The target is a PaaI family thioesterase from a Dehalococcoidia bacterium. Its site combines helices rich in methionine and valine, neighboring loops, and a strand bearing several acidic side chains.

Target sequence: MNTCSCMRVAPRSVCSMAPAAVGMVTMPASVTESLAGGSIRGGGTAMDLAMAELVAAGQIPYWSLLGIELVDAERGHVTLRLPMRGELATRRPDVMHGGAIASLVDAASGSAVATLRDPEDETWAGHATTDLNVSYLRAVRGEARAEGRVLRAGRTTVFVAVEVRDEAGELAAAGRVTYAIARRG

Starting design, a 90-residue helical minibinder: SELTLDEILEKLKNAKTLEEFIKYLQKLAEYAEKTKDKDEKAVAVLAFETLIYLMEQSQDEEQILKIASQIANVVKKRLERKRARRAAAQ

A model of the two together, with the target as the first chain:
Amino acid sequence: MNTCSCMRVAPRSVCSMAPAAVGMVTMPASVTESLAGGSIRGGGTAMDLAMAELVAAGQIPYWSLLGIELVDAERGHVTLRLPMRGELATRRPDVMHGGAIASLVDAASGSAVATLRDPEDETWAGHATTDLNVSYLRAVRGEARAEGRVLRAGRTTVFVAVEVRDEAGELAAAGRVTYAIARRG
Amino acid sequence: SELTLDEILEKLKNAKTLEEFIKYLQKLAEYAEKTKDKDEKAVAVLAFETLIYLMEQSQDEEQILKIASQIANVVKKRLERKRARRAAAQ
Repeated sequence: MNTCSCMRVAPRSVCSMAPAAVGMVTMPASVTESLAGGSIRGGGTAMDLAMAELVAAGQIPYWSLLGIELVDAERGHVTLRLPMRGELATRRPDVMHGGAIASLVDAASGSAVATLRDPEDETWAGHATTDLNVSYLRAVRGEARAEGRVLRAGRTTVFVAVEVRDEAGELAAAGRVTYAIARRG
Repeated sequence: SELTLDEILEKLKNAKTLEEFIKYLQKLAEYAEKTKDKDEKAVAVLAFETLIYLMEQSQDEEQILKIASQIANVVKKRLERKRARRAAAQ
């Protein structure tokens, strides 16, 4: 099998690497049953959709543009990192721009909200930031790390707190972010 | 001589080629089938399902390896939390 820049479980008409690569993986019956039948395991089905949202988030072009990376996730609590590089700097080349920090705050909080989606709740149509507030407490001179924690989740509104820390672990920014949950019907 | 779940996840986190990644993805699937530890089985199945989904969604080997490393690390932390909960309950 040669390596290719395209990968899928299903066959691809132009690039066959994804089908060939997946075909090299033997699927045990217990795993095949989970994938095929929507087998209900406590964390499996619910975690598949939440993890699917995190996989999708990892492919967001804006995350790739900035270099945002997932560090940890559980229901209502996500940690992201943003490694420092020159394109993220202020006019001071070693200091991370406040806009990059605000983007990281929005990413961490949006991801935390995404982990709340219940796959069996068909009323959830989407979520969107309705308010983003960031207090900048000190300069960040290296990698930033953001923890987003859901403070309260109502049916249509979610409140998230975000803490941004520098490499030394010092609190560098604090965010309060509100999301609307779009509901069907 | 058989790899533990922790060792398999570490190999997936650090995979540098698609071939290496697929090798350890296969070992993860085998571990998930054989293990009698319910927490490890749940974590291994979740990891495998998530990484297969990633391969379905991405067309870029470099992107797959990067996101897979992140997913493997998240899964490792999930396993550590499950173990801590079990220890605290005993």

All structures and effects described here are computed, and none has been confirmed by experiment. Each candidate is compared with the parent sequence, the best design up to that point.

## Candidate 1: E56K

Binder Glu56, in helix 3, has no lasting contact with the target. What does reversing its charge do?

Prediction: The substitution is neutral. Lysine also stays clear of the target, which probably explains why the charge matters little.

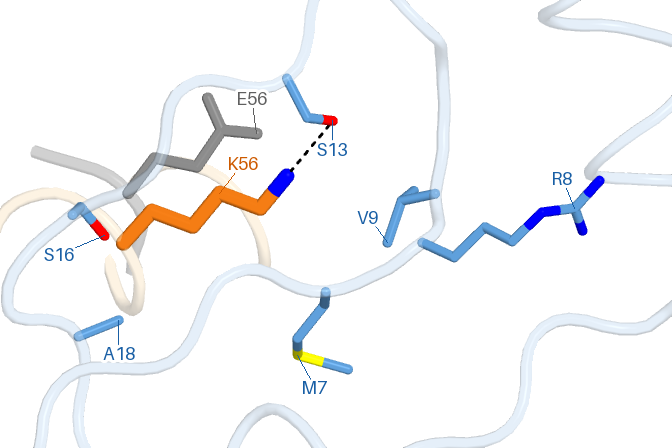
E56K near target Arg8, Val9 and Ser13, with the old side chain gray, the new one orange and target residues blue. Only one of the repeated predictions is pictured each time, with dashes for its possible hydrogen bonds; only those that persist from model to model count as bonds in the text.

## Candidate 2: Q63S

Binder Gln63, in helix 4, only grazes target Gln59. How does the shorter serine fare?

Prediction: The change is harmless but brings no gain. Ser63 loses the contact, which was apparently too slight to matter.

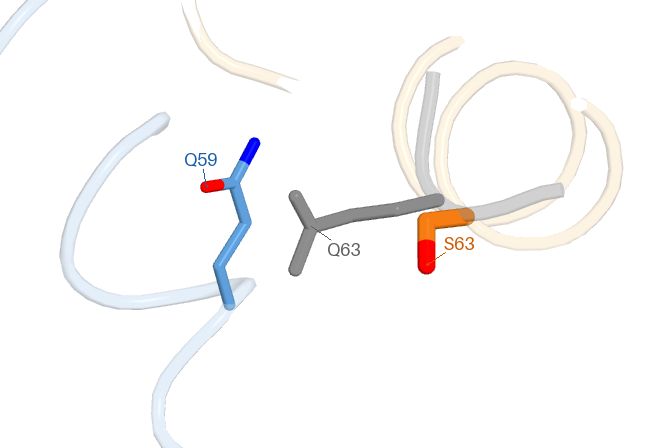
Q63S beside target Gln59.

## Candidate 3: A42E

Binder Ala42, in helix 3, makes no consistent target contact. What follows from placing glutamate here?

Prediction: The substitution is beneficial, and this candidate becomes the parent sequence. Glu42 forms no consistent contact either, so the benefit may be indirect. Binder Gln63 and Ile71 gain contacts with target Gln59 and Val55 respectively, while binder Gln26 and Lys66 stop packing against target Val25 and Glu69.

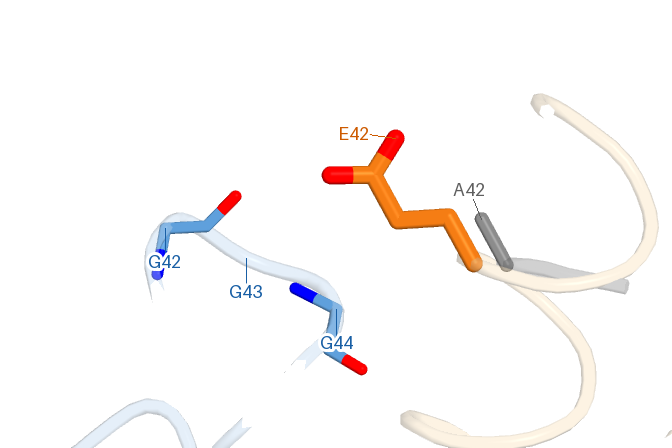
A42E near target Gly42, Gly43 and Gly44.

## Candidate 4: Q59Y

Binder Gln59, in the loop between helices 3 and 4, brushes target Pro19. What is the effect of tyrosine?

Prediction: The candidate binds far worse. Tyr59 hydrogen-bonds to the backbone of target Val55 and lies against Gly58 and Gln59, but binder Ile22, Glu33 and Tyr53 lose their packing against target Ala21, Pro28 and Ala52. Accommodating the ring may pull the binder away from these other patches.

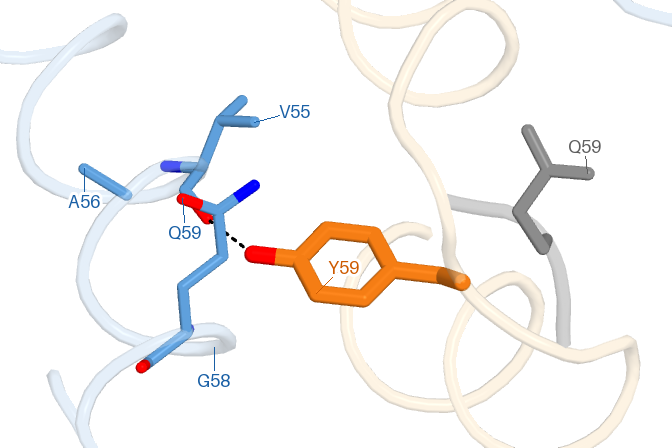
Q59Y with target Val55, Gly58 and Gln59, the old binder overlaid on the new pose.

## Candidate 5: R81K

Binder Arg81, in helix 4, forms salt bridges with target Asp72 and Glu74 and rests against the latter. Can lysine stand in?

Prediction: The substitution is strongly deleterious. Lys81 keeps both salt bridges but loses the packing against Glu74, and binder Gln70 stops packing against target Leu70. Charge alone seems insufficient: arginine's broad, flat guanidinium group probably fits the acidic pair better.

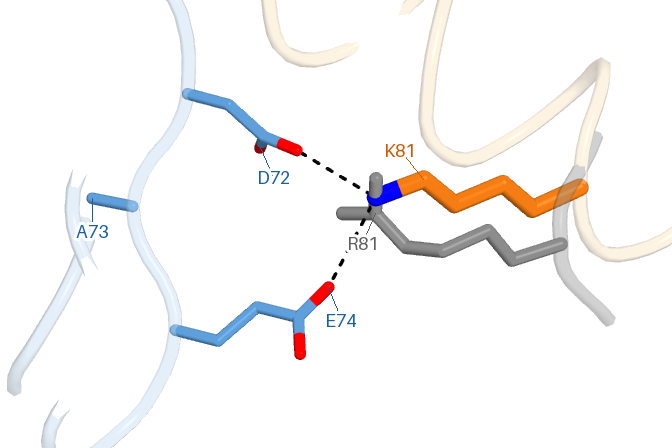
R81K with target Asp72, Ala73 and Glu74.

## Candidate 6: V74W

Binder Val74, in helix 4, nestles against target Met51, Leu70 and Asp72. What happens with tryptophan?

Prediction: The change is very harmful. No reliable binding arrangement emerges, probably because the double ring is too large for the space where the target's helix meets its strand.

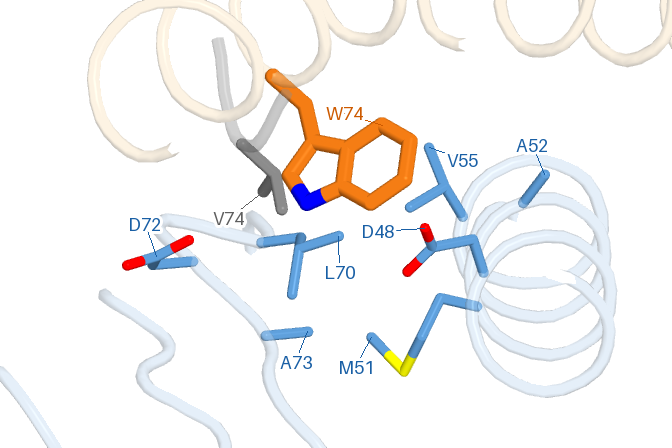
V74W among target Met51, Val55, Leu70 and Asp72.

## Candidate 7: L54Y

Binder Leu54, in helix 3, makes a hydrophobic contact with target Val55. How does tyrosine compare?

Prediction: This candidate binds much worse, and its placement on the target is uncertain. A rigid ring with a polar tip is likely a poor match for a spot that suits leucine's shape.

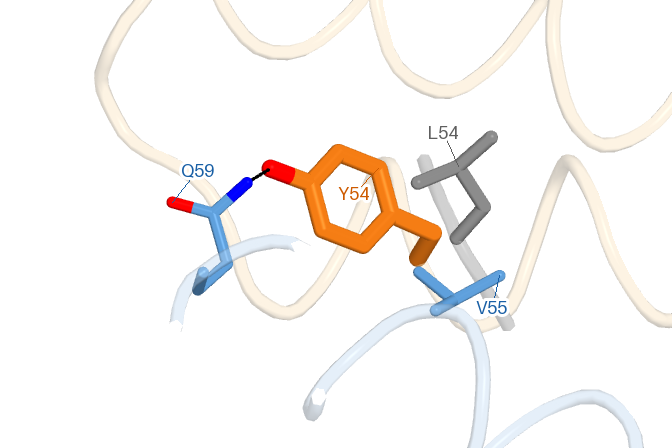
L54Y beside target Val55 and Gln59.

## Candidate 8: I67V

Binder Ile67, in helix 4, lies against target Gly58 and Gln59. Does removing one carbon matter?

Prediction: The substitution is deleterious. Val67 still meets Gly58 but no longer reaches Gln59, and new hydrogen bonds from binder Ser58 and Gln63 do not compensate. Isoleucine's extra length probably helps cover this flat patch.

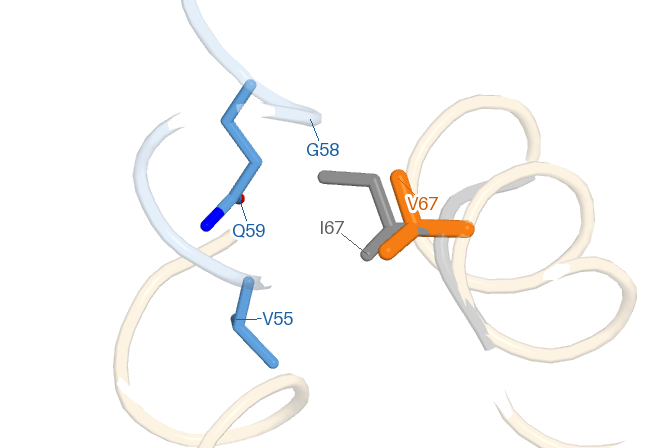
I67V with target Val55, Gly58 and Gln59.

## Candidate 9: Q26E

Binder Gln26, in helix 2, touches target Thr26 and hydrogen-bonds to its backbone. What does exchanging the amide for an acid do?

Prediction: The effect is neutral. Glu26 instead hydrogen-bonds to target Ser30 and touches Val31, while binder Glu33 loses its own bond to Ser30. The gains and losses appear to cancel.

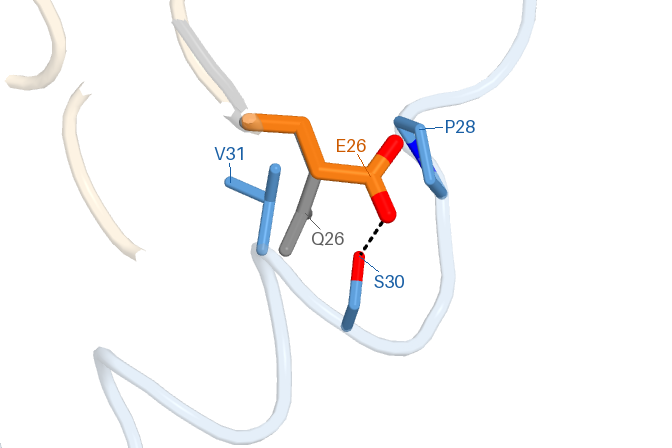
Q26E with target Pro28, Ser30 and Val31, the old binder overlaid on the new pose.

## Candidate 10: L54M

Binder Leu54 sits against target Val55. How does the flexible, nonpolar methionine perform there?

Prediction: The candidate binds worse. Met54 keeps the Val55 contact, but binder Ile52 and Ile71 lose touch with target Val22 and Met51. Together with the tyrosine result, this suggests that leucine's compact, branched shape supports the surrounding packing.

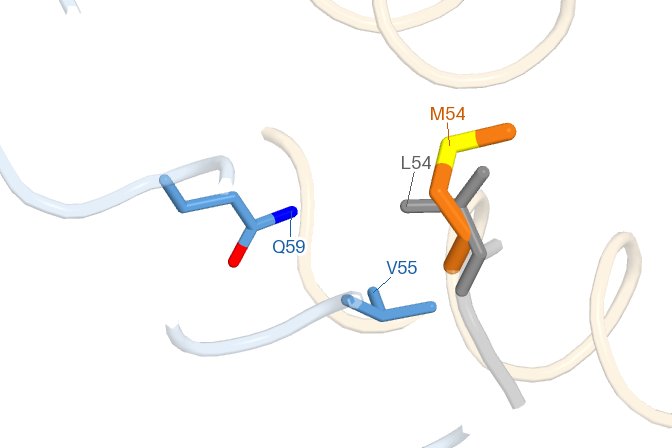
L54M beside target Val55 and Gln59.

## Candidate 11: K66Y

In the parent sequence, binder Lys66 of helix 4 has only a marginal contact with target Ser64. What does tyrosine bring?

Prediction: The substitution is strongly harmful. Tyr66 hydrogen-bonds to the backbone of target Ile68, but binder Ile22 and Ile71 lose hydrophobic contacts with target Ala21 and Val55, which may outweigh the new bond.

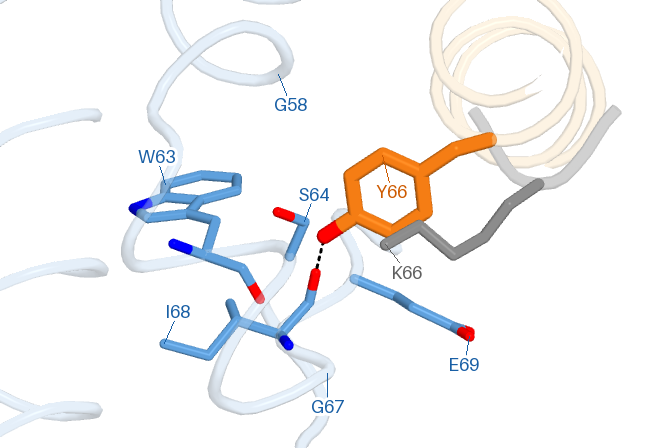
K66Y near target Ser64, Ile68 and Glu69.

## Candidate 12: K66T

What if binder Lys66, with its light touch on target Ser64, becomes the small threonine?

Prediction: The change is deleterious. Thr66 stays out of contact and the binder moves, so that its Gln70 loses a hydrogen bond to the backbone of target Leu70 and its Ile71 leaves Met51 and Val55. Both replacements remove a positive charge near target Glu69, a possible cause, though lysine's contacts in the parent do not explain its value.

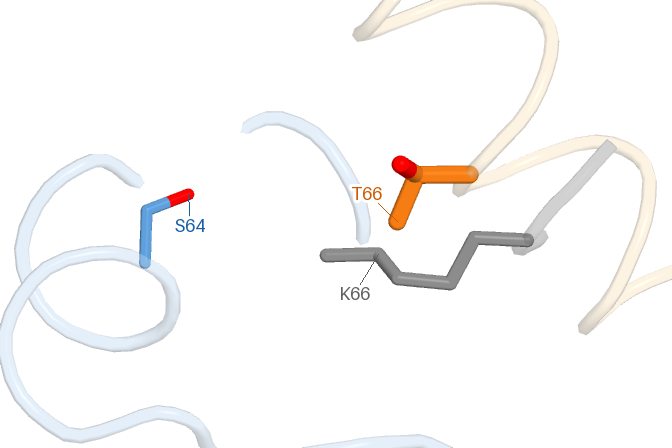
K66T near target Ser64.

## Candidate 13: L46T

Binder Leu46, in helix 3, contacts target Asp48 and Met51. How does a smaller, more polar threonine fare?

Prediction: The substitution is neutral. Thr46 retains only Asp48, but the binder repositions and its Arg78 meets target Met51, perhaps making up for the loss.

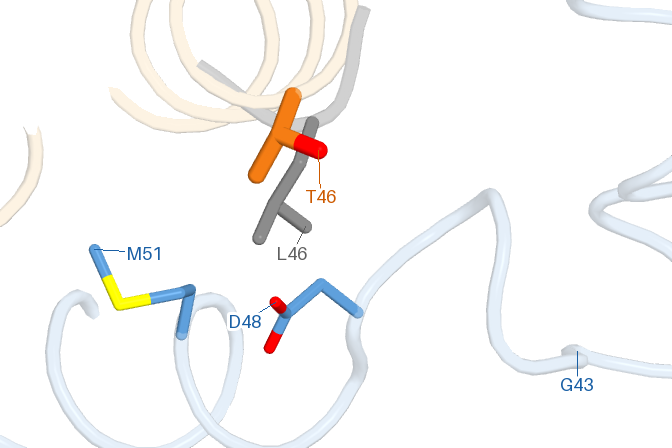
L46T with target Gly43, Asp48 and Met51.

## Candidate 14: E33P

Binder Glu33, in helix 2, touches target Pro28, Ser30 and Val31 and hydrogen-bonds to Ser30. What does proline do here?

Prediction: Binding is about the same. Pro33 keeps Pro28 and Val31, while binder Lys41 and Val45 gain contacts with target Val31 and Met27. The bond to Ser30 seems dispensable.

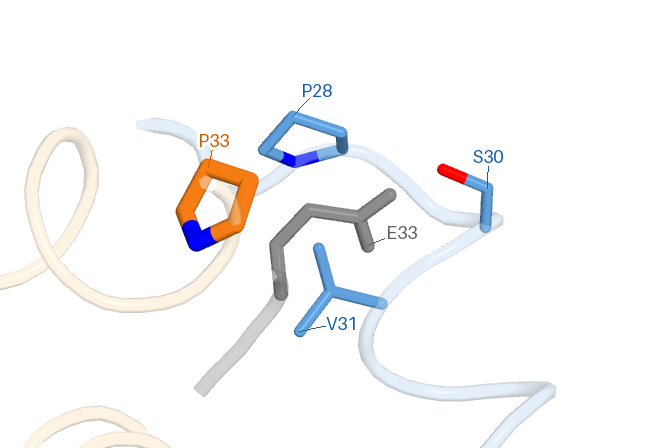
E33P with target Pro28, Ser30 and Val31.

## Candidate 15: R81Q

Binder Arg81 bridges target Asp72 and Glu74. What is the effect of an uncharged glutamine?

Prediction: The candidate binds far worse. Gln81 engages neither acid, and new salt bridges from binder Lys77 and Arg78 to target Asp72 do not rescue it. With the lysine result, this suggests the position needs both arginine's charge and its shape.

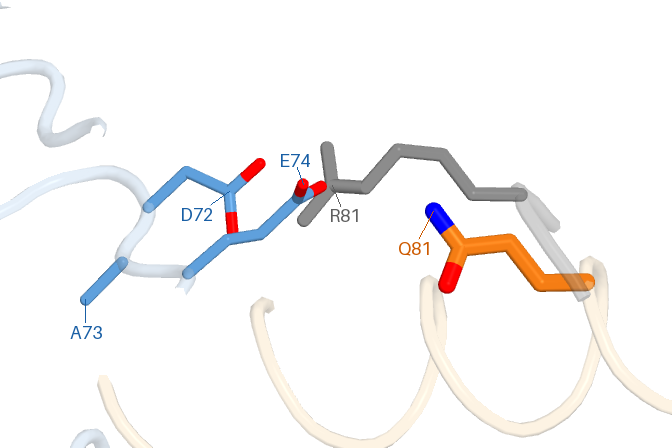
R81Q with target Asp72, Ala73 and Glu74.

## Candidate 16: E49F

Binder Glu49, in helix 3, skims target Leu35, Thr45, Ala46 and Met47. How does phenylalanine compare?

Prediction: The substitution is neutral. The binder shifts and Phe49 settles against target Met27 and Thr32, but binder Glu33 and Gln63 lose contacts, plausibly offsetting the added packing.

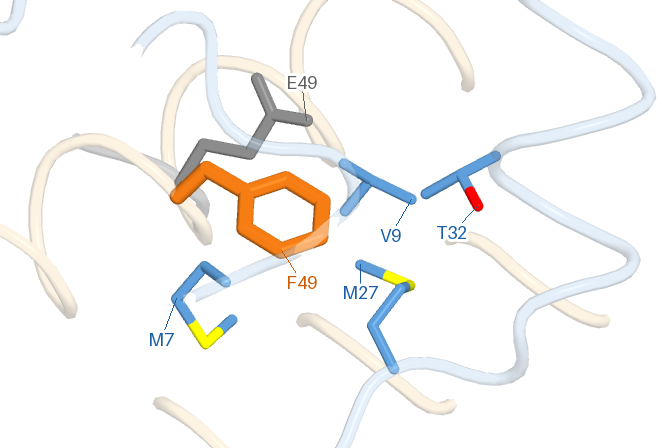
E49F with target Met27 and Thr32, the old binder overlaid on the new pose.

## Candidate 17: A29I

Binder Ala29, in helix 2, lightly touches target Thr26, Met27, Pro28 and Val31. What follows from enlarging it to isoleucine?

Prediction: The change is neither helpful nor harmful. Ile29 presses against target Val31, but the binder moves and brings its Glu49 close to target Asp48. Repulsion between those acids may cancel the hydrophobic gain.

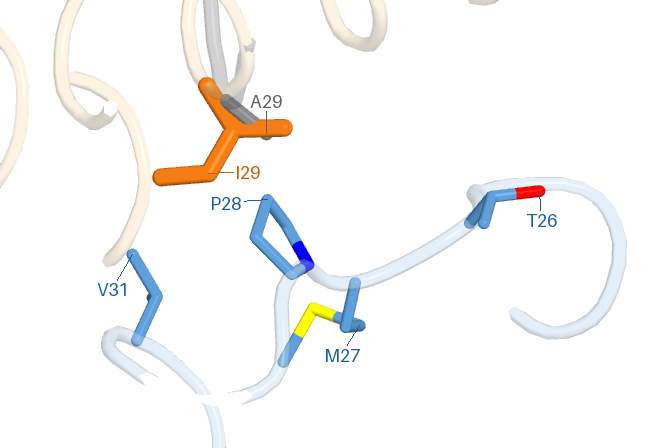
A29I with target Thr26, Met27, Pro28 and Val31.

## Candidate 18: V75F

Binder Val75, in helix 4, only just reaches target Met51. What does phenylalanine do in its place?

Prediction: The substitution is strongly beneficial and is carried forward. Phe75 rests against Met51, and binder Ile22 gains a contact with target Val25. Aromatic rings pair well with methionine's sulfur-containing side chain, and this one probably fills space that valine leaves empty.

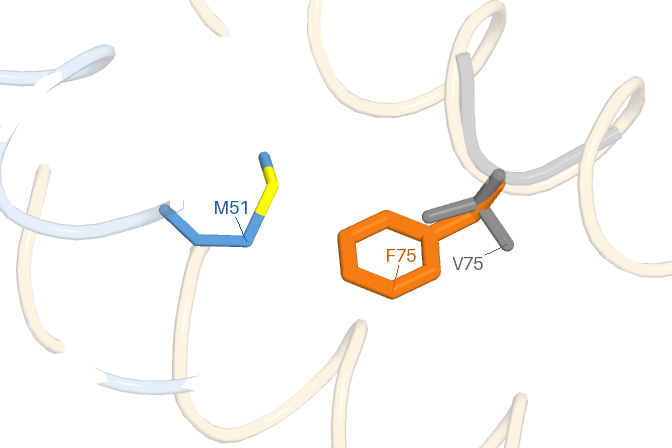
V75F beside target Met51.

## The resulting design

The best design overall carries A42E and V75F. It is predicted to bind far better than the starting design, with a confidently modelled interface.

Final sequence: SELTLDEILEKLKNAKTLEEFIKYLQKLAEYAEKTKDKDEKEVAVLAFETLIYLMEQSQDEEQILKIASQIANVFKKRLERKRARRAAAQ

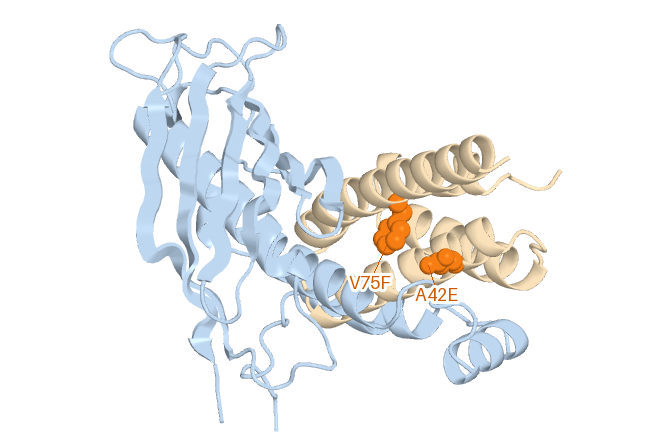
The final complex, with the target pale blue, the binder pale orange and the side chains changed by A42E and V75F as orange spheres.

## What this target wants

The predictions favor closely fitted hydrophobic packing around target Met51 and Val55. On the binder, that means phenylalanine at 75, a compact valine at 74 and leucine at 54, with isoleucine at 67 covering target Gly58 and Gln59. Binder Thr50, Tyr53 and Ile71 share this core, and binder Ile22, Leu25, Phe48 and Met55 cover the patch around target Ala21 and Val25, though none of these seven is varied here.

At the acidic strand, the predictions favor arginine at binder position 81, facing target Asp72 and Glu74. They also favor lysine at 66 and glutamate at 42, for less clear reasons; in the final model these touch target Glu69 and Ile40. Binder positions 26, 29, 33, 46, 49, 56 and 63 each tolerate the one substitution tried.

The changes to avoid are large rings at binder positions 54, 59, 66 and 74, shorter side chains at 66 and 67, and even the conservative swaps L54M and R81K. A new contact is not enough for a predicted gain when it comes at the expense of packing elsewhere.